Engineer: The target is the HSP18 transcriptional regulator from Saccharothrix, possibly just one domain of it: MAIGDYETVRAAATGDDLSAGQVLSALVLLRRLRDELAGWEPQLIAAARELGTSWAELAPALGVASRQAAERRYLRLRPSELGATAEGTAEGRVRAERDRRAADRAVSQWARDNAASLRSLAGQVGRVDVVVREALAEDDAVALLGPLTAALSRVRATDSGLAAEIQSVNEQAEEVRRDTQTLRDSQTLRDNQ

The starting design is an 87-residue minibinder: PNVDEVIEETRRIGERIIRRAPGSLRPALREALDFFLRQMRLVARDYAEPGERAAGDPDQQAELIEDLRETGAFFLRVALEIVARRL

The predicted pose of the binder on its target:
Amino acid sequence: MAIGDYETVRAAATGDDLSAGQVLSALVLLRRLRDELAGWEPQLIAAARELGTSWAELAPALGVASRQAAERRYLRLRPSELGATAEGTAEGRVRAERDRRAADRAVSQWARDNAASLRSLAGQVGRVDVVVREALAEDDAVALLGPLTAALSRVRATDSGLAAEIQSVNEQAEEVRRDTQTLRDSQTLRDNQ
Amino acid sequence: PNVDEVIEETRRIGERIIRRAPGSLRPALREALDFFLRQMRLVARDYAEPGERAAGDPDQQAELIEDLRETGAFFLRVALEIVARRL
């Protein structure tokens, strides 16, 4: 890492004669510097601990109020002990799978909470779409979501109002997924503390 | 089966993977298993929150337990991939 990279970002952040391209380049460089510095902090804390520095001594150097805060900060920041490349990939895959399953559960719960509306829509679509009509026979409203989405293009050709209702269902389900991912991202940060 | 039994089953299988792994990989696999079990406990906490609403619905409880079991199976496959890549 070059001291020149720091100076470049500092000049861009405090200057006022920059093109949009120069600002974007500085933002890319800022992100690289921030990631690199973030990786150094847990390494330096670990080195200090190996040299016998107490958590109480580390606290003021880290800008935190207590030894417990210093220790919590280190645990939040340290990389996984799974190995830099392979284990980082494994950690990402485990978190992604956890989050995907949470989103699927949230959509399923939403479908069950809205079963009357979904069944009403499926009844209308089922008059012209056999797959939706067959899915309507299932007790679980979750079974309607796939068939309704698959019917969209066929229904659009004959009933634009009904197609708009199917699109609204798809958008609502997607919003549930999006909200669940935002919540999971926040929970992941808290749980790693 | 309940949440604790599923997590314990995953732990037992993970321990077996560790015992059969090359000695040089065991510390990394131990760390991975501890991380995986922590993630399963976080997933189980998610089940507890919706599970309060599903407590009287055996089908929903069974669905949640099966999802946790499949989550554990996915994590154990990741452990086996770590071993295979280090051969």

How does it sit?

Analyst: It has three helices and no dependable placement on the target. Every structure and binding outcome here is computed, and none is measured.

Engineer: What's the binding verdict on arginine 53 to lysine, glutamate 70 to aspartate and phenylalanine 74 to asparagine, together?

Analyst: Unfavorable: weaker predicted binding. Two swaps keep their charge, while the third removes an aromatic ring from helix 3. Neither design docks convincingly, so contacts can't explain the loss.

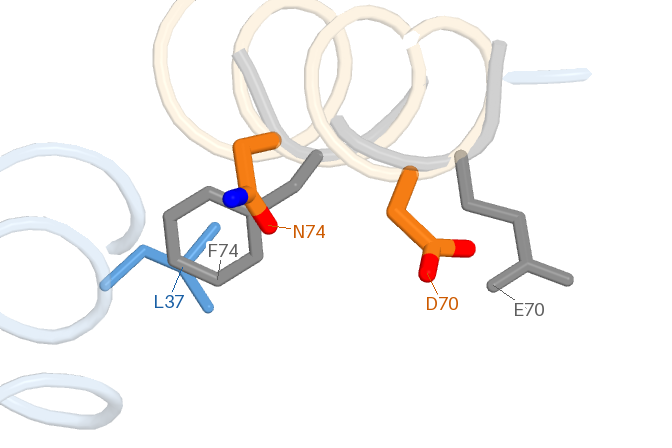
Phenylalanine 74 to asparagine and glutamate 70 to aspartate near target Leu37, with old side chains gray, new ones orange and target residues blue. Dashes in these pictures mark polar contacts in a single prediction; some don't hold up in repeat predictions, and the text doesn't count them.

Engineer: What would you expect isoleucine 7 to leucine to do to binding?

Analyst: Probably weaken it. This only moves a side-chain branch in helix 1, and there is still no reliable interface to interpret.

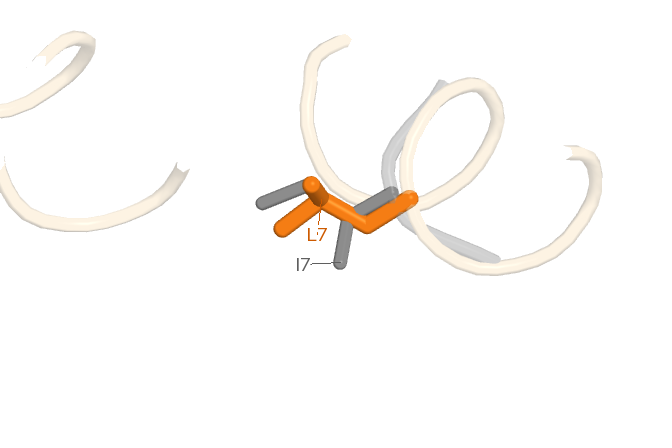
Isoleucine 7 to leucine, with no target residue close enough to draw.

Engineer: Is the effect of arginine 85 to glutamate on predicted affinity positive, negative or null?

Analyst: Negative, as modelled. The charge reverses near the end of helix 3, but placement stays uncertain, leaving the cause open.

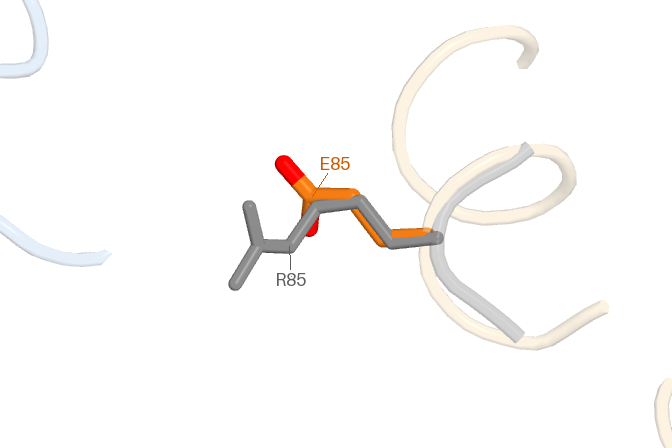
Arginine 85 to glutamate, with no target residue in range.

Engineer: What's the likely effect of arginine 41 to aspartate?

Analyst: Likely a loss in binding. Aspartate favors helices less than arginine, which might matter in helix 2, though no trustworthy contacts support an explanation.

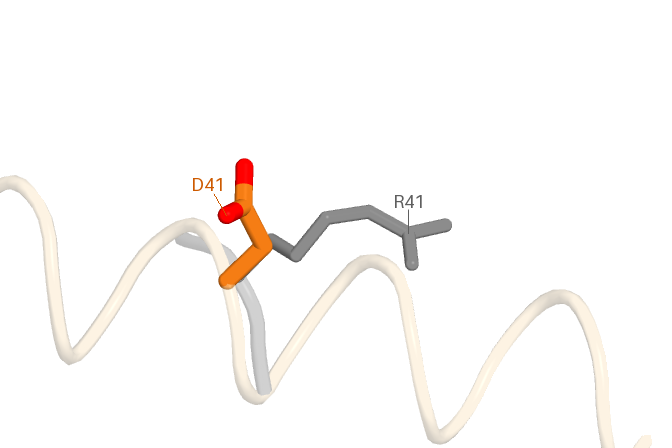
Arginine 41 to aspartate, with no target residue nearby.

Engineer: What does aspartate 46 to glutamine do to binding?

Analyst: It is predicted to weaken it. Helix 2 gives up a negative charge, and the mutant also lacks a settled position.

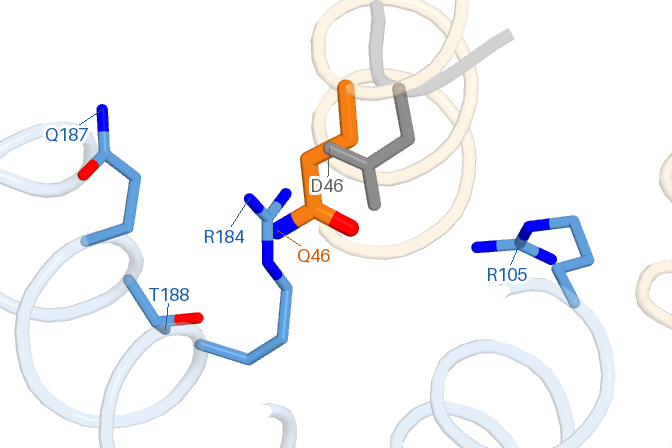
Aspartate 46 to glutamine, with target Arg105, Arg184, Gln187 and Thr188.

Engineer: Compare the valine 78 to isoleucine mutant with the incumbent: which is predicted to bind more tightly?

Analyst: The incumbent, still the starting design, is expected to. The swap adds a carbon in helix 3, but the docking is too uncertain to say why that hurts.

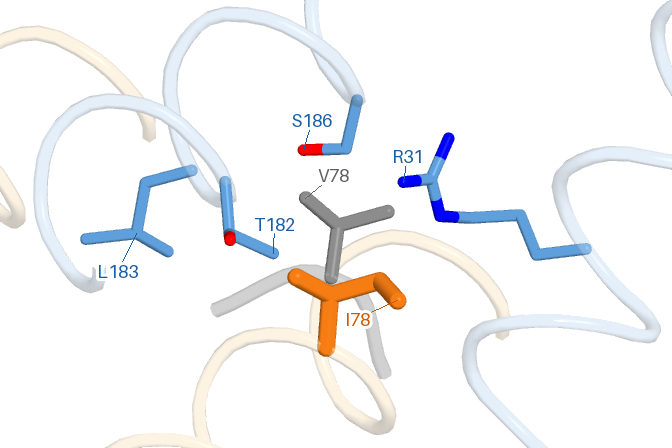
Valine 78 to isoleucine, with target Arg31, Thr182, Leu183 and Ser186.

Engineer: What's the verdict on threonine 10 to histidine?

Analyst: Favorable: much stronger predicted binding, and this mutant becomes the incumbent. The binder now takes a definite position, yet its His10, in helix 1, makes no lasting target contact. The effect may be indirect, perhaps through how the helices fit together.

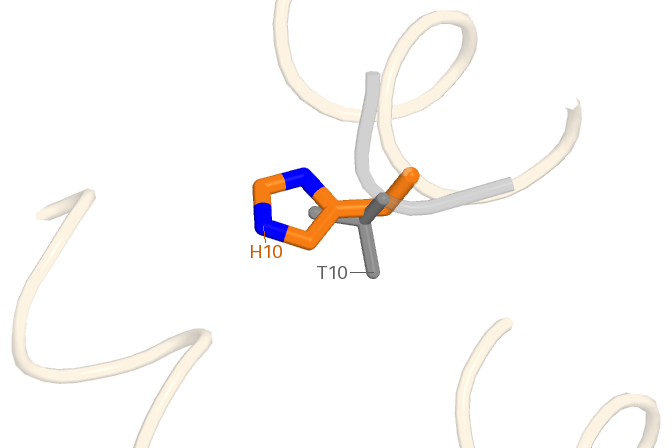
Threonine 10 to histidine, with no target residue close enough to draw.

Engineer: What would you expect from proline 22 to alanine, arginine 85 to glutamate and leucine 87 to glutamine?

Analyst: I'd expect much weaker binding. In the incumbent, Arg85 rests against target Ala86, while the loop residues Pro22 and Leu87 have no regular target partner. The mutant loses its defined placement. The glutamate also hurt on its own in the starting design, so it is a suspect, but this result belongs to all three swaps.

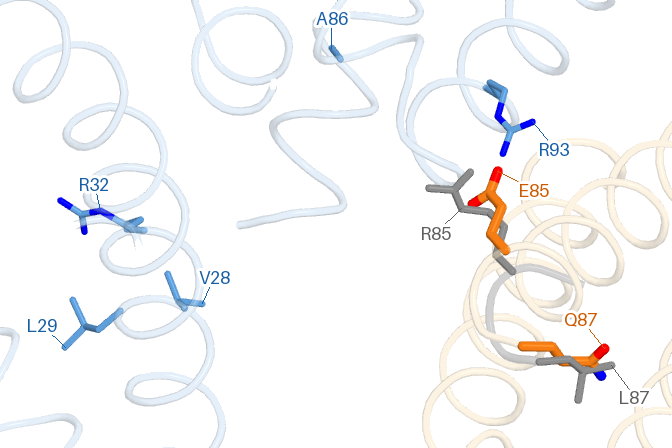
Arginine 85 to glutamate and leucine 87 to glutamine, with target Val28, Leu29, Arg32, Ala86 and Arg93.

Engineer: Are glutamate 15 to isoleucine, valine 43 to isoleucine and phenylalanine 75 to valine jointly positive, negative or null for predicted affinity?

Analyst: Positive in the prediction, so all three join His10 in the incumbent. Position 15, in helix 1, stays off the target. In helix 2, Ile43 lies against target Arg98, as the valine did. In helix 3, Phe75 touched target Val94 and Arg98, and the smaller valine keeps only Val94.

The binder also moves. Its Leu42 trades a backbone hydrogen bond to target Arg98 for packing against that residue, and its Phe74 gains contact with target Val94. Nonpolar side chains suit both valine and the carbon stem of arginine, so a snugger fit is plausible, but no single swap can take the credit.

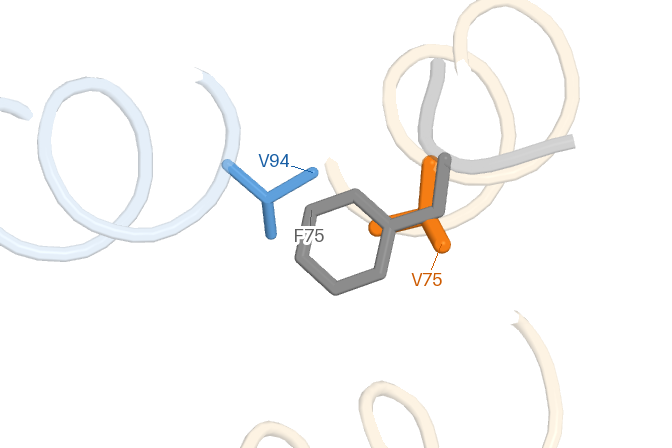
Phenylalanine 75 to valine, with target Val94.

Engineer: What's the likely effect of glutamine 60 to glutamate?

Analyst: Likely no real change, so the glutamine stays. This helix 3 residue already leans on target Arg112. Glutamate keeps that contact and adds a salt bridge as the binder shifts. The cost of drawing water away from the charges may cancel their attraction.

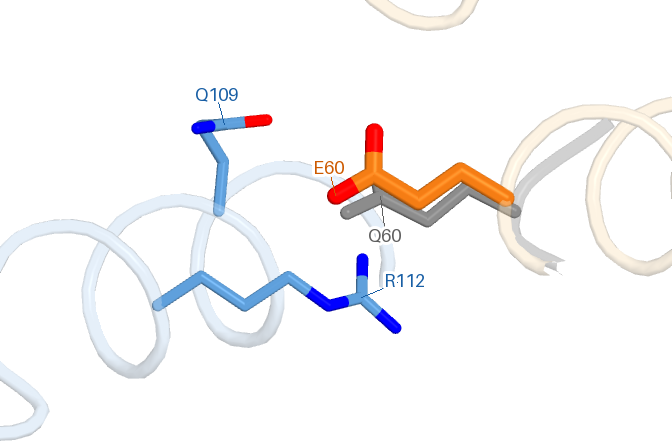
Glutamine 60 to glutamate, with target Gln109 and Arg112.

Engineer: What does arginine 85 to alanine do to binding?

Analyst: Nothing notable; predicted binding holds steady and the incumbent stands. Its Arg85 no longer has a consistent target contact, and alanine makes none either. Despite some repositioning, the long side chain seems dispensable here.

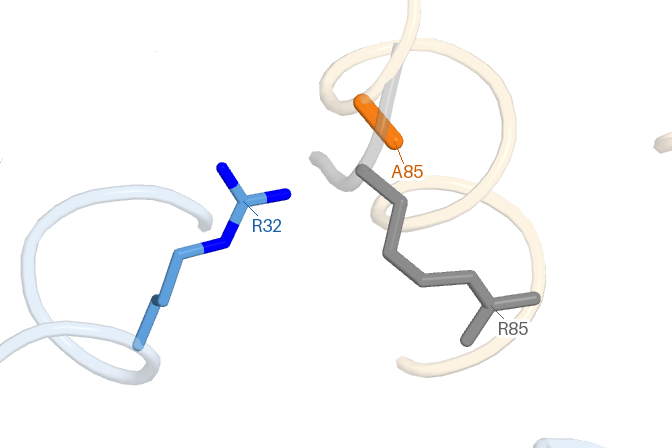
Arginine 85 to alanine, with target Arg32.

Engineer: Which is expected to bind more tightly, the incumbent or a mutant with aspartate 46 to glutamate, glutamine 60 to aspartate and arginine 77 to tyrosine?

Analyst: The incumbent, by a wide predicted margin. Its Asp46 forms salt bridges with target Arg98 and Arg184, its Gln60 touches target Arg112, and its Arg77, in helix 3, pairs with target Asp35. The mutant can't be placed reliably. Tyrosine can't replace a positive charge, and changing the reach at 46 and 60 may spoil their fit, but these effects can't be separated.

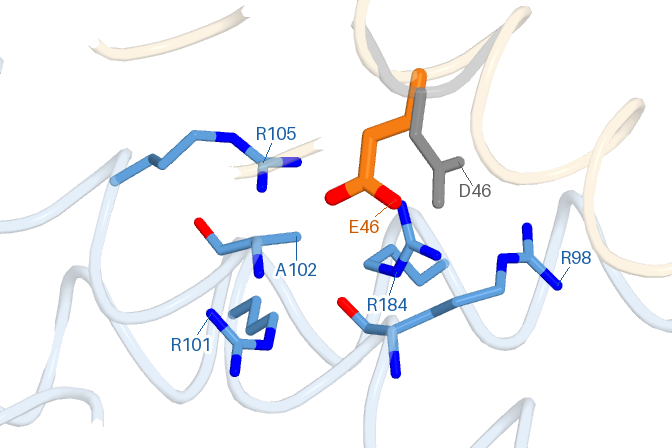
Aspartate 46 to glutamate, with target Arg98, Arg101, Ala102, Arg105 and Arg184.

Engineer: What's the verdict on leucine 80 to alanine?

Analyst: Indifferent: no real change in predicted binding, and the leucine is retained. From helix 3 it meets target Leu27, a nonpolar contact that alanine loses. The binder adopts a different arrangement, which might compensate, so this doesn't show that the contact is worthless.

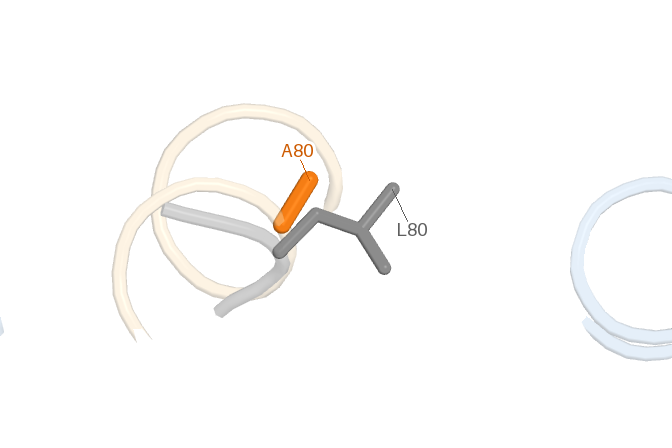
Leucine 80 to alanine, with no target residue in range.

Engineer: What would you expect proline 1 to methionine, isoleucine 7 to leucine and isoleucine 18 to valine to do?

Analyst: Probably nothing to binding, and none is kept. The binder shifts, but these positions, at the chain's start and in helix 1, engage the target neither before nor after. Leu7 hurt the starting design, yet is tolerated in this combination.

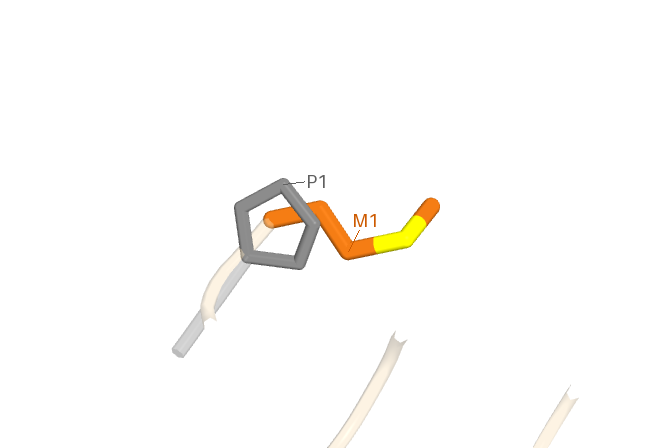
Proline 1 to methionine, with no target residue nearby.

Engineer: Is the effect of isoleucine 17 to leucine, glutamine 60 to leucine and phenylalanine 74 to aspartate positive, negative or null?

Analyst: Negative for predicted affinity, so the incumbent stays. Position 17, in helix 1, loses its faint contact with target Ala20 and Leu24, and Leu60 only grazes target Arg112. Phe74 lay against target Val94 and Glu97. Aspartate there gains a salt bridge to target Arg101, but sits near the like charge of Glu97. As the binder moves, its Val75 also leaves target Val94. Lost packing and repulsion may outweigh the new bridge, though any of the swaps could contribute.

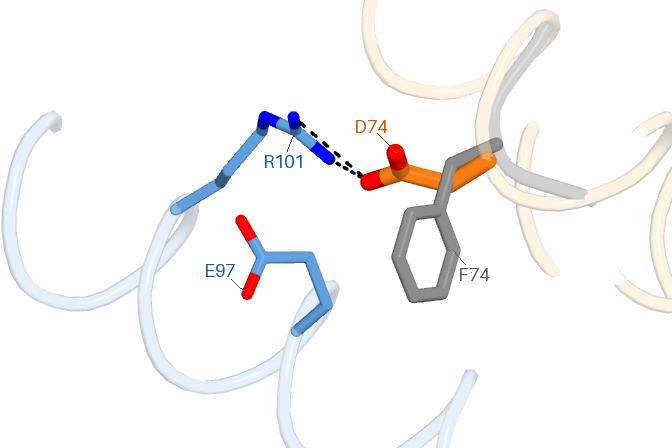
Phenylalanine 74 to aspartate, with target Glu97 and Arg101.

Engineer: What's the likely effect of glutamate 9 to arginine?

Analyst: Likely no real change in binding, and it isn't adopted. The binder shifts, but neither side chain at this helix 1 position holds a target contact, which may be why reversing the charge matters little.

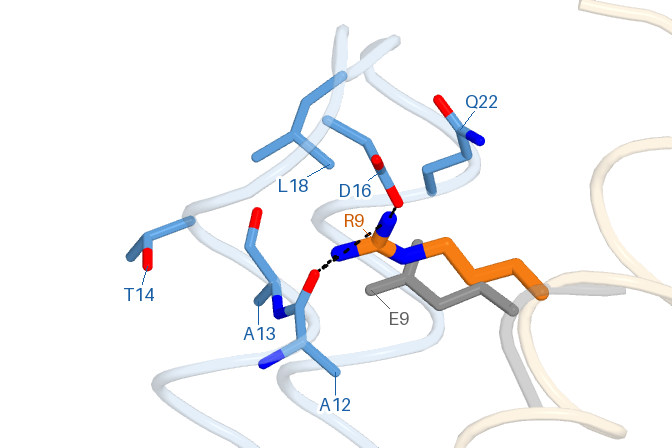
Glutamate 9 to arginine, with target Ala12, Ala13, Thr14, Asp16, Leu18 and Gln22.

Engineer: Which design is best overall?

Analyst: The one carrying His10, Ile15, Ile43 and Val75. It has a confidently modelled interface and far stronger predicted binding than the start: PNVDEVIEEHRRIGIRIIRRAPGSLRPALREALDFFLRQMRLIARDYAEPGERAAGDPDQQAELIEDLRETGAFVLRVALEIVARRL

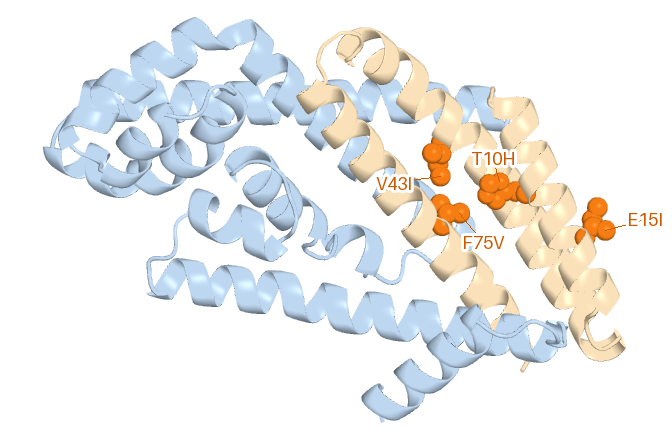
The final complex, with the target pale blue, the binder pale orange and side chains that differ from the start as orange spheres.

Engineer: What does this target want from a binder?

Analyst: The predictions favor a nonpolar patch flanked by matching charges, mostly on helices 2 and 3. Binder Phe35, Phe74, Val75, Val78 and Ile82 cover the area around target Ala90 and Val94, while binder Leu42 and Ile43 lie against target Arg98.

The target's many arginines suit acidic partners: binder Asp46 for Arg98 and Arg184, Glu63 for Arg72 and Arg112, Asp67 for Arg101 and Arg105, Glu70 for Arg76 and Arg101, and Glu81 for Arg93. Binder Arg38, Arg45 and Arg77 meet target Glu91, Asp191 and Asp35, respectively. Most of these roles are inferred from contacts alone.

The predictions also favor keeping histidine at binder position 10, although it makes no steady contact. They caution against an acid at 74, beside target Glu97, and against altering 46, 60 and 77 together, though both warnings come from combined swaps. An extra salt bridge alone, as at 60, need not improve predicted binding.